Editing a minibinder against an adenylate kinase isoenzyme 6 homolog

The target is the adenylate kinase isoenzyme 6 homolog from Ciliophora: MEIRAPNILITGTPGTGKTTLARLLEDQLNETIDFPKFEVISLGALINEKHLYKNWNEQFQVPEFDEDLVCDAIEADIRRGGKIVDFHSCAFFPPDWFHYIVLLRASNTNIFDRLSERGYPEPKIQENVQCEIFQVCKDEVEDSYPKEKILERNSDTIVEMERNVEEIIELIKKTVEDNKHT

The starting binder is: SEIERLEEQLEKIVAPFQERKRAAAASSDEGERERLRREMDELFQRGQKLIPELMEPFKERLQ

Computed backbone of the complex, before any changes:
Amino acid sequence: MEIRAPNILITGTPGTGKTTLARLLEDQLNETIDFPKFEVISLGALINEKHLYKNWNEQFQVPEFDEDLVCDAIEADIRRGGKIVDFHSCAFFPPDWFHYIVLLRASNTNIFDRLSERGYPEPKIQENVQCEIFQVCKDEVEDSYPKEKILERNSDTIVEMERNVEEIIELIKKTVEDNKHT
Amino acid sequence: SEIERLEEQLEKIVAPFQERKRAAAASSDEGERERLRREMDELFQRGQKLIPELMEPFKERLQ
Repeated sequence: MEIRAPNILITGTPGTGKTTLARLLEDQLNETIDFPKFEVISLGALINEKHLYKNWNEQFQVPEFDEDLVCDAIEADIRRGGKIVDFHSCAFFPPDWFHYIVLLRASNTNIFDRLSERGYPEPKIQENVQCEIFQVCKDEVEDSYPKEKILERNSDTIVEMERNVEEIIELIKKTVEDNKHT
Repeated sequence: SEIERLEEQLEKIVAPFQERKRAAAASSDEGERERLRREMDELFQRGQKLIPELMEPFKERLQ
């Protein structure tokens, strides 16, 4: 099935600003592109809302999501196109679902500050800071997707976030325009 | 600074970790892959011990 509007995956360690970027893209794309209409899917919230879990992970107090249930839950949305999905893991998606994969990075200080503000318990903050230092999300993206689809961006400052929004919007606008001519 | 020093210490652990990850990915020998993964686990655990030290200056900044 041909997807008319591109789907975008925004991934990275918790605390890198994935949801913020996703919401900014949704708002600005829909203001500048009359068709197609873009919608955010925040998988963390969806997994919790629809109870897409295998087992509760008591040690880290985080849900252990079911990859097949997650894919089943959003497959119809993905087929319609124009979805901006944000999630910290990416190896389990069918690789042809997404036109671009945006990998967000941030400094250890910013990840610490942002997760502290969210109220994460200290062991969870430690785990995520270590995951960013060891590049866990970066490795997963590079193992799962071809390099030409991957956009790795820093998101430490407001200026960086604004630049990231501008660059991604231009890529999506070009993709949408190219599809009109096919 | 203390953060920069600790981040440098962590980089000296992460670099060998990434080297072993690449070697494991390139190897067709299951015994070699298992050995490399054990070495990666040891490096990851060593890095884990430094994370609380790194976070102390972060916490002090908030006071």

All structures, and all verdicts on whether an edit helps binding, harms it or leaves it alone, are computed rather than measured.

Problem. With the starting binder as the template, what does Q48E/L62R in its second helix do?

Solution. Predicted binding stays about the same, and the template stands. Binder Glu48 rests against target Gln130 as glutamine did. Binder Arg62 keeps leucine's contact with target Phe112 and adds a salt bridge to Asp113, without evident net benefit.

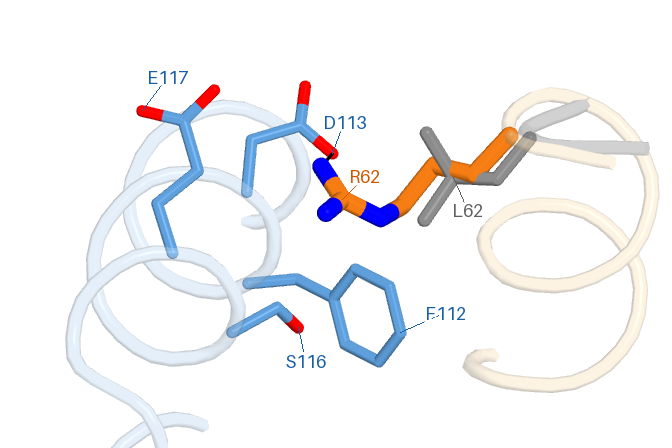
L62R beside target Phe112 and Asp113, with the old side chain gray, the new one orange and target residues blue. Dashes in these pictures mark polar contacts in a single prediction; the text counts only contacts that most of the models share.

Problem. How does F17W/K59Y, one edit in each helix, fare?

Solution. The modelled interaction gets much weaker. Binder Trp17 still meets target Phe134, but neutral Tyr59, though touching target Phe112 and Glu122, loses lysine's salt bridge to the latter. Hydrogen bonds to target Asn108 and the Phe134 backbone also vanish, suggesting a wider shift.

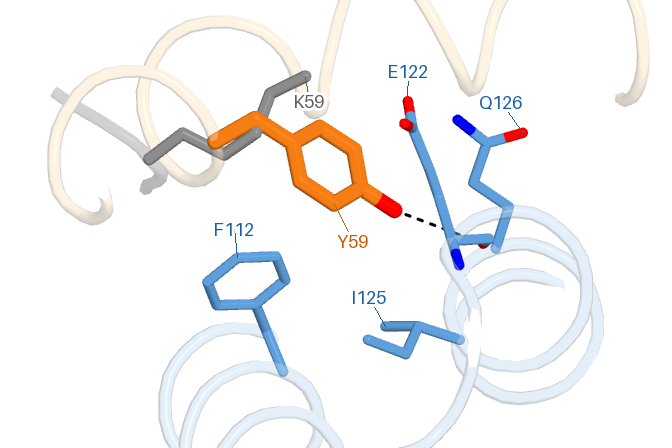
K59Y near target Phe112 and Glu122.

Problem. What if F44V/F58I replaces two rings in the second helix with branched side chains?

Solution. This is predicted to strengthen binding greatly, and becomes the template. Binder Val44 keeps touching target Phe134 but leaves Gln130, while binder Ile58 retains target Asn108, Thr109 and Phe112. Binder Ile51 trades target Val129 for Ile133, and binder Met55 trades Glu122 for Val129. Smaller side chains may let the helix settle better, though neither edit can be credited alone.

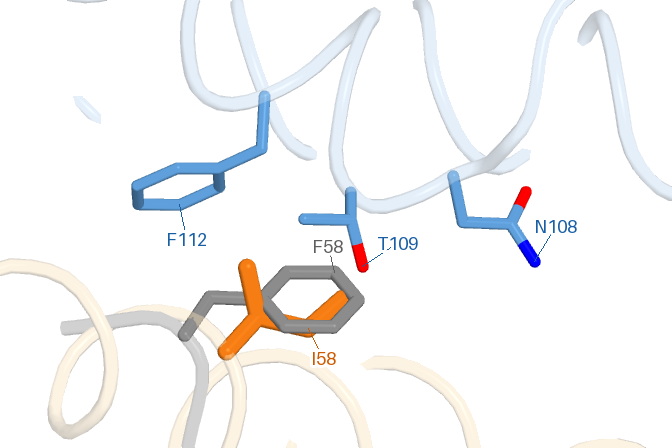
F58I beside target Asn108, Thr109 and Phe112.

Problem. What comes of K21R/L43V, which preserves charge in the first helix and hydrophobicity in the second?

Solution. Predicted binding weakens sharply. Binder Arg21 forms a salt bridge with target Asp139 as lysine did, and binder residue 43 only grazes target Phe134 either way. The contacts do not explain the loss.

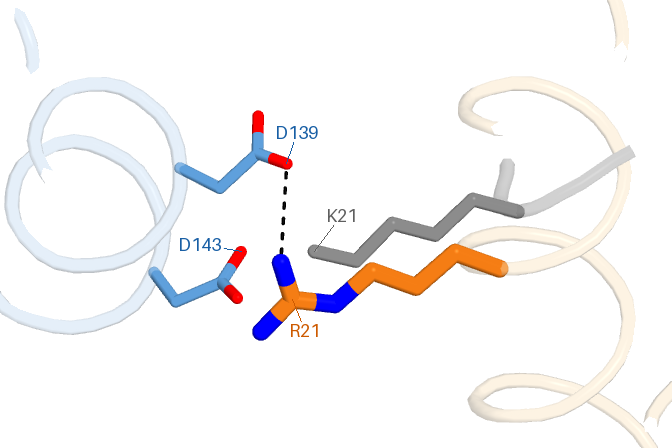
K21R near target Asp139 and Asp143.

Problem. How does the second helix take Q48W/L54N?

Solution. The modelled interaction gets far weaker, with no reliable placement of the binder. The template's Gln48 lies against target Gln130 and its Leu54 against target Asn108. Tryptophan may crowd the former site, or asparagine, a poor helix former, may unsettle the latter.

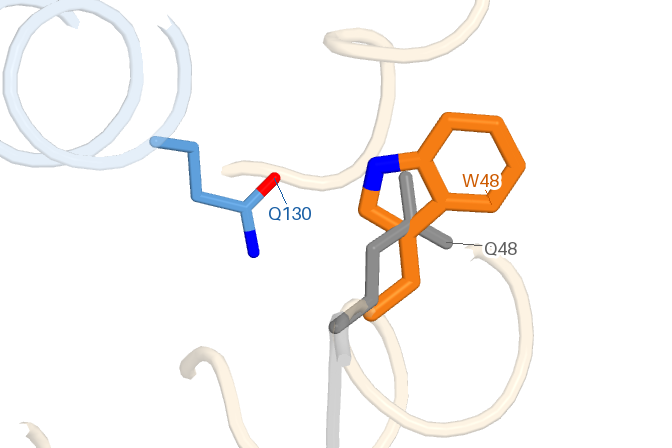
Q48W beside target Gln130.

Problem. What about K21H/P57A, in the first and second helices respectively?

Solution. The pair is predicted to strengthen binding and joins the template. Binder His21 stays against target Asp139, exchanging lysine's salt bridge there for a hydrogen bond to target Asp143, and binder Gln18 gains contact with target Gln135. Binder position 57 makes no lasting contact before or after, but removing proline may steady the helix. Either edit could be responsible.

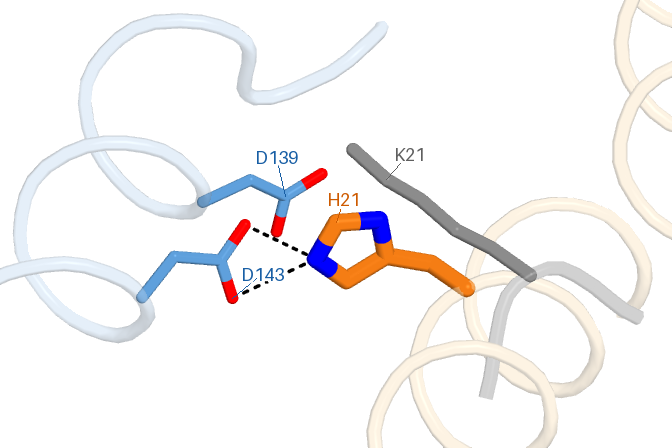
K21H near target Asp139 and Asp143.

Problem. What follows from L10D/V14I, a turn apart on the first helix?

Solution. Binding is predicted to weaken greatly, and the docking becomes uncertain. The template's Leu10 and Val14 both cover target Ile133, with Val14 also reaching Phe134. Burying aspartate's charge on that hydrophobic patch is probably costly, and isoleucine's extra bulk may contribute.

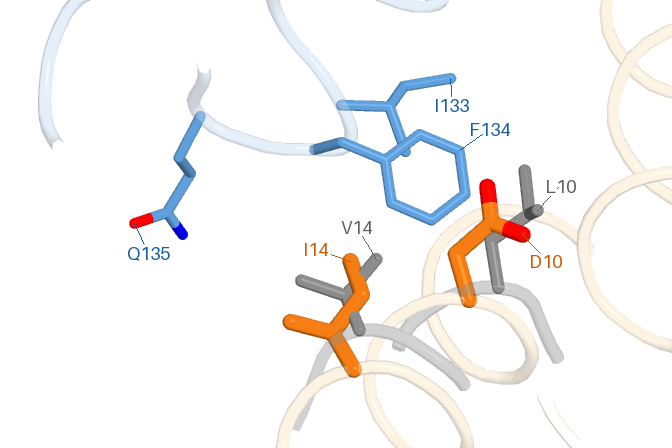
L10D/V14I beside target Ile133, Phe134 and Gln135.

Problem. What happens when V14L/L54F enlarges a hydrophobic residue on each helix?

Solution. The modelled interaction gets much weaker and lacks a dependable geometry. The template's Val14 fits against target Ile133 and Phe134, and its Leu54 against Asn108. One or both sites may have no room to spare.

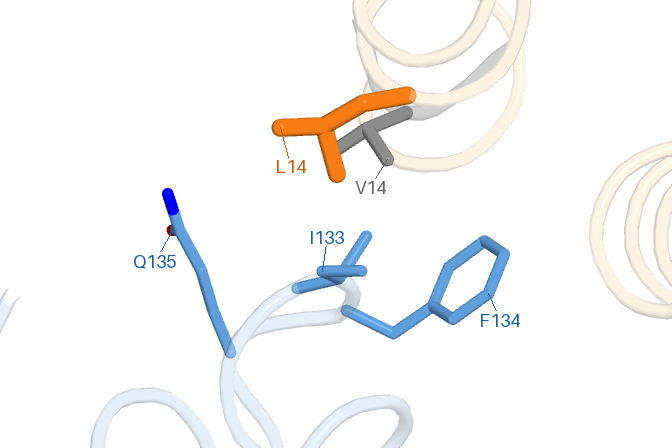
V14L beside target Ile133, Phe134 and Gln135.

Problem. How does E7H/G47W, again spanning both helices, turn out?

Solution. Predicted binding falls steeply, leaving no trustworthy arrangement. The template's Glu7 hydrogen-bonds to target Asn108, and its Gly47 just brushes target Phe134. Histidine may miss that bond, and tryptophan may clash where glycine needs almost no space.

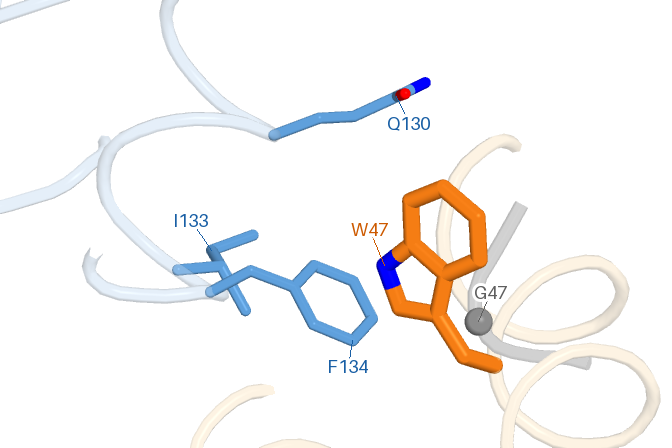
G47W near target Gln130, Ile133 and Phe134.

Problem. What if E7Q/Q48D moves a negative charge from the first helix to the second?

Solution. This step is predicted to weaken binding greatly. Binder Gln7 only skims target Asn108, losing glutamate's hydrogen bond, while binder Asp48 replaces packing against target Gln130 with a hydrogen bond. The charged acceptor at position 7 may matter more than the new bond.

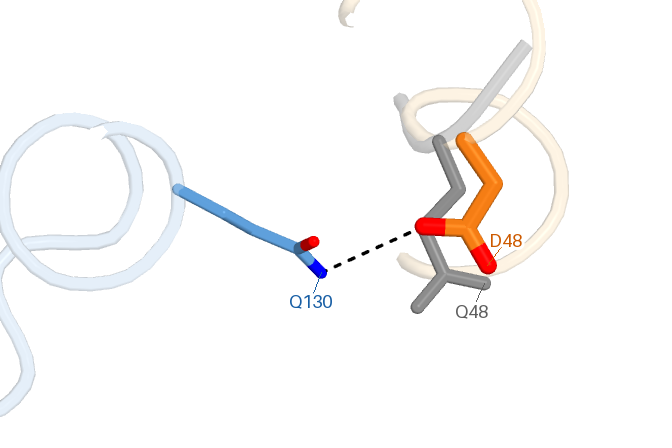
Q48D beside target Gln130.

Problem. What is the effect of I51L/I58V in the second helix?

Solution. The modelled interaction gets far weaker, and the binder cannot be placed with confidence. The template's Ile51 nestles among target Gln126, Gln130 and Ile133, and its Ile58 among Asn108, Thr109 and Phe112. Both replacements remain hydrophobic, so exact shape seems to matter for at least one.

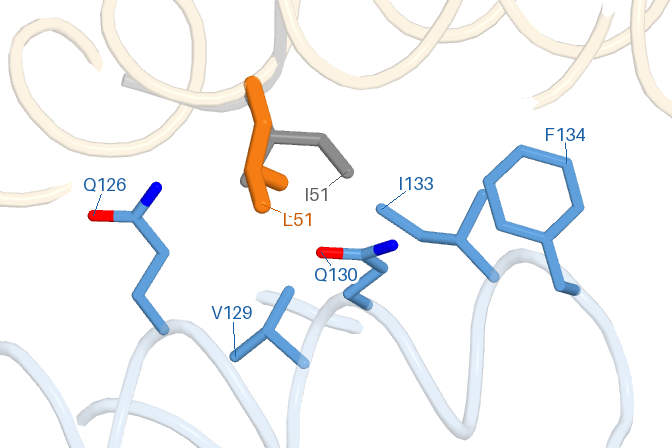
I51L among target Gln126, Val129, Gln130 and Ile133.

Problem. How does F17M/R61Y fare, removing a ring from the first helix and adding one to the second?

Solution. Predicted binding is essentially unchanged, so the template stays. Binder Met17 takes over the contact with target Phe134, and binder Tyr61 leans on target Thr109, which arginine scarcely reached. Binder Gln18 loses its bond to the target backbone, so gains and losses may cancel.

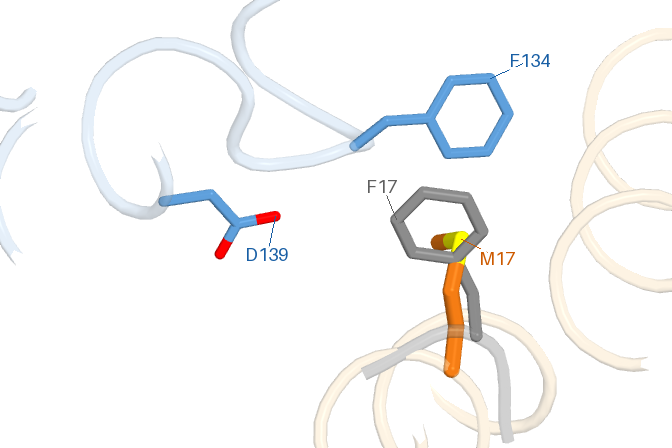
F17M near target Phe134 and Asp139.

Problem. What does L10V/H21M do in the first helix?

Solution. It is predicted to weaken binding severely, with no clear bound position. Valine may fall short of target Ile133, which the template's Leu10 reaches, and methionine cannot reproduce histidine's hydrogen bond to target Asp143.

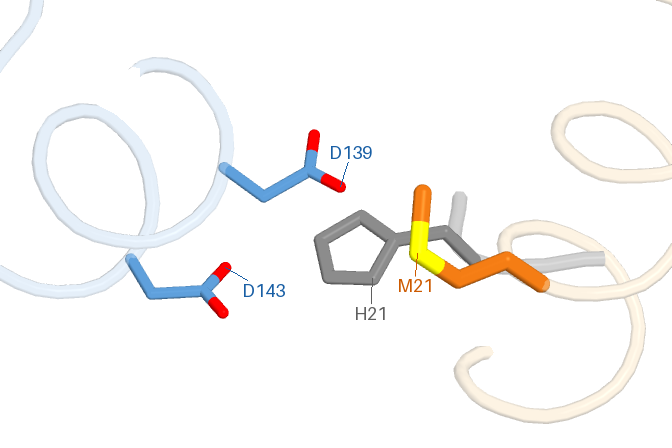
H21M near target Asp139 and Asp143.

Problem. And E7F/I13N, in the same helix?

Solution. The modelled interaction gets much weaker, and its geometry is unresolved. Phenylalanine cannot make the hydrogen bond from binder Glu7 to target Asn108, and polar asparagine probably suits target Phe134 less well than binder Ile13, which lies against that ring.

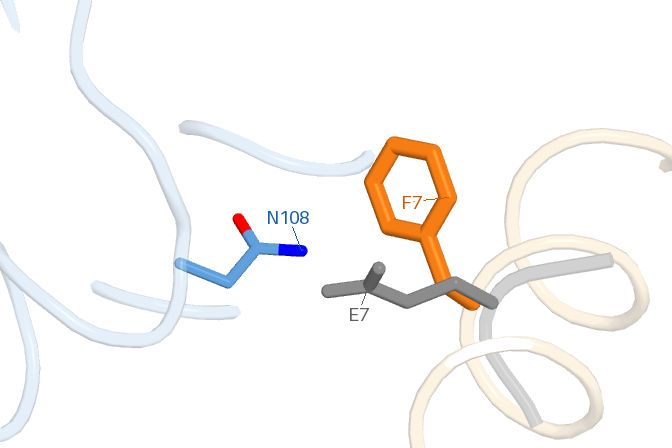
E7F beside target Asn108.

Problem. Where does I13P/F17D, on successive turns of the first helix, lead?

Solution. Binding is predicted to weaken greatly. Both binder positions let go of target Phe134, as does binder Val44, although binder Ile51 now reaches it. Proline likely distorts the helix, and aspartate offers an aromatic ring little hydrophobic surface.

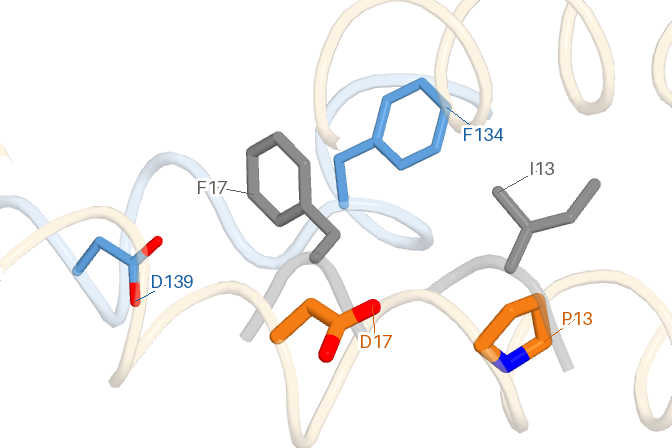
I13P/F17D near target Phe134 and Asp139.

Problem. What about Q18K/H21Y, further along that helix?

Solution. The modelled interaction gets weaker. Binder Lys18 makes a salt bridge to target Asp139 and a hydrogen bond to Gln135, but loses glutamine's bond to the Phe134 backbone. Binder Tyr21 still hydrogen-bonds to target Asp143. The lost backbone bond or tyrosine's bulk may outweigh the charge pairing.

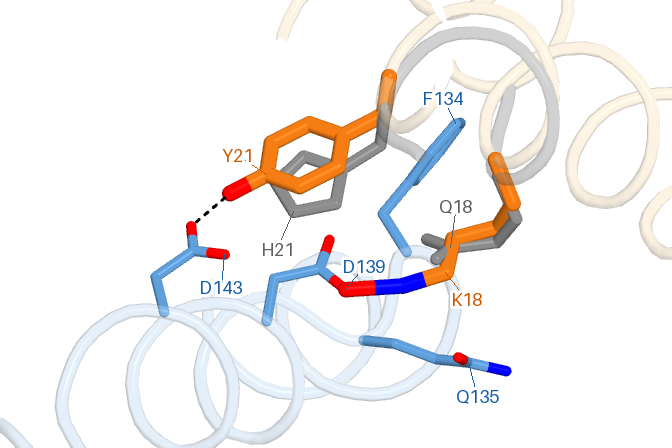
Q18K/H21Y beside target Phe134, Gln135, Asp139 and Asp143.

Problem. How does the first helix respond to E7T/H21Y?

Solution. Predicted binding drops far below the template's, with no reliable docking. Threonine may be too short to replace binder Glu7 at target Asn108. Binder Tyr21 could bond to target Asp143 in the previous step, which casts suspicion on E7T without isolating it.

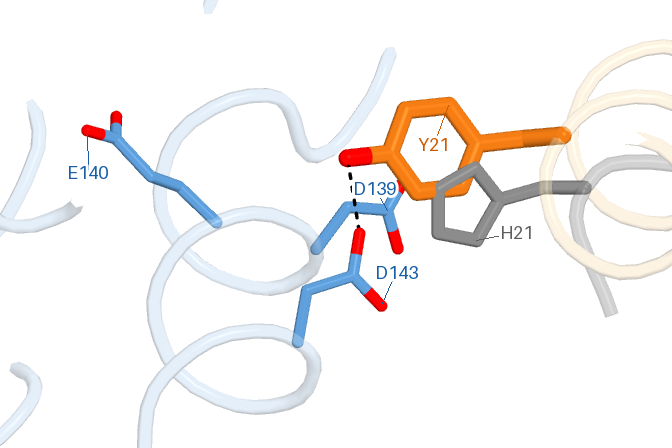
H21Y near target Asp139, Glu140 and Asp143.

Problem. What results from F17N/E56V, one edit per helix?

Solution. The modelled interaction holds about level, and the template is kept. Binder Asn17 retains little of phenylalanine's contact with target Phe134, while binder Val56 removes a negative charge near target Glu122. Binder Arg61 gains a salt bridge to target Asp113 as binder Leu62 loses its packing. Better electrostatics may offset the lost contact.

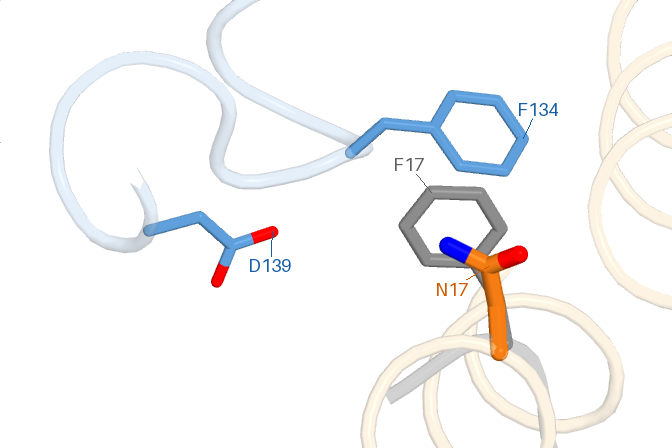
F17N near target Phe134 and Asp139.

The best design carries K21H/F44V/P57A/F58I and is predicted to bind far more strongly than the starting binder: SEIERLEEQLEKIVAPFQERHRAAAASSDEGERERLRREMDELVQRGQKLIPELMEAIKERLQ

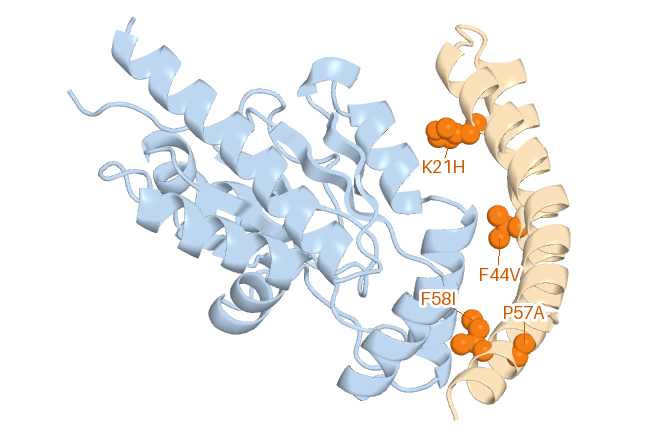
The final complex, with the target pale blue, the binder pale orange and side chains that differ from the start as orange spheres.

The predictions favor closely fitted hydrophobic side chains around target Ile133 and Phe134, supplied by binder Leu10, Ile13, Val14, Val44 and Ile51, with binder Met55 and Ile58 covering target Phe112. At binder positions 44 and 58, the smaller branched pair is preferred to two phenylalanines. Position 17 is more forgiving, accepting methionine or asparagine alongside their partner edits.

Around this core, the models favor binder Glu7 bonding to target Asn108, binder Gln18 to the target's Phe134 backbone and Asp139, and binder Lys59 pairing with target Glu122. They also favor binder His21 at target Asp143, introduced together with alanine in place of binder Pro57. Because the edits come in pairs, individual blame remains an inference, but the predictions argue against charge or proline in the hydrophobic patch, added bulk at binder positions 14, 47, 48 and 54, and replacing binder Glu7.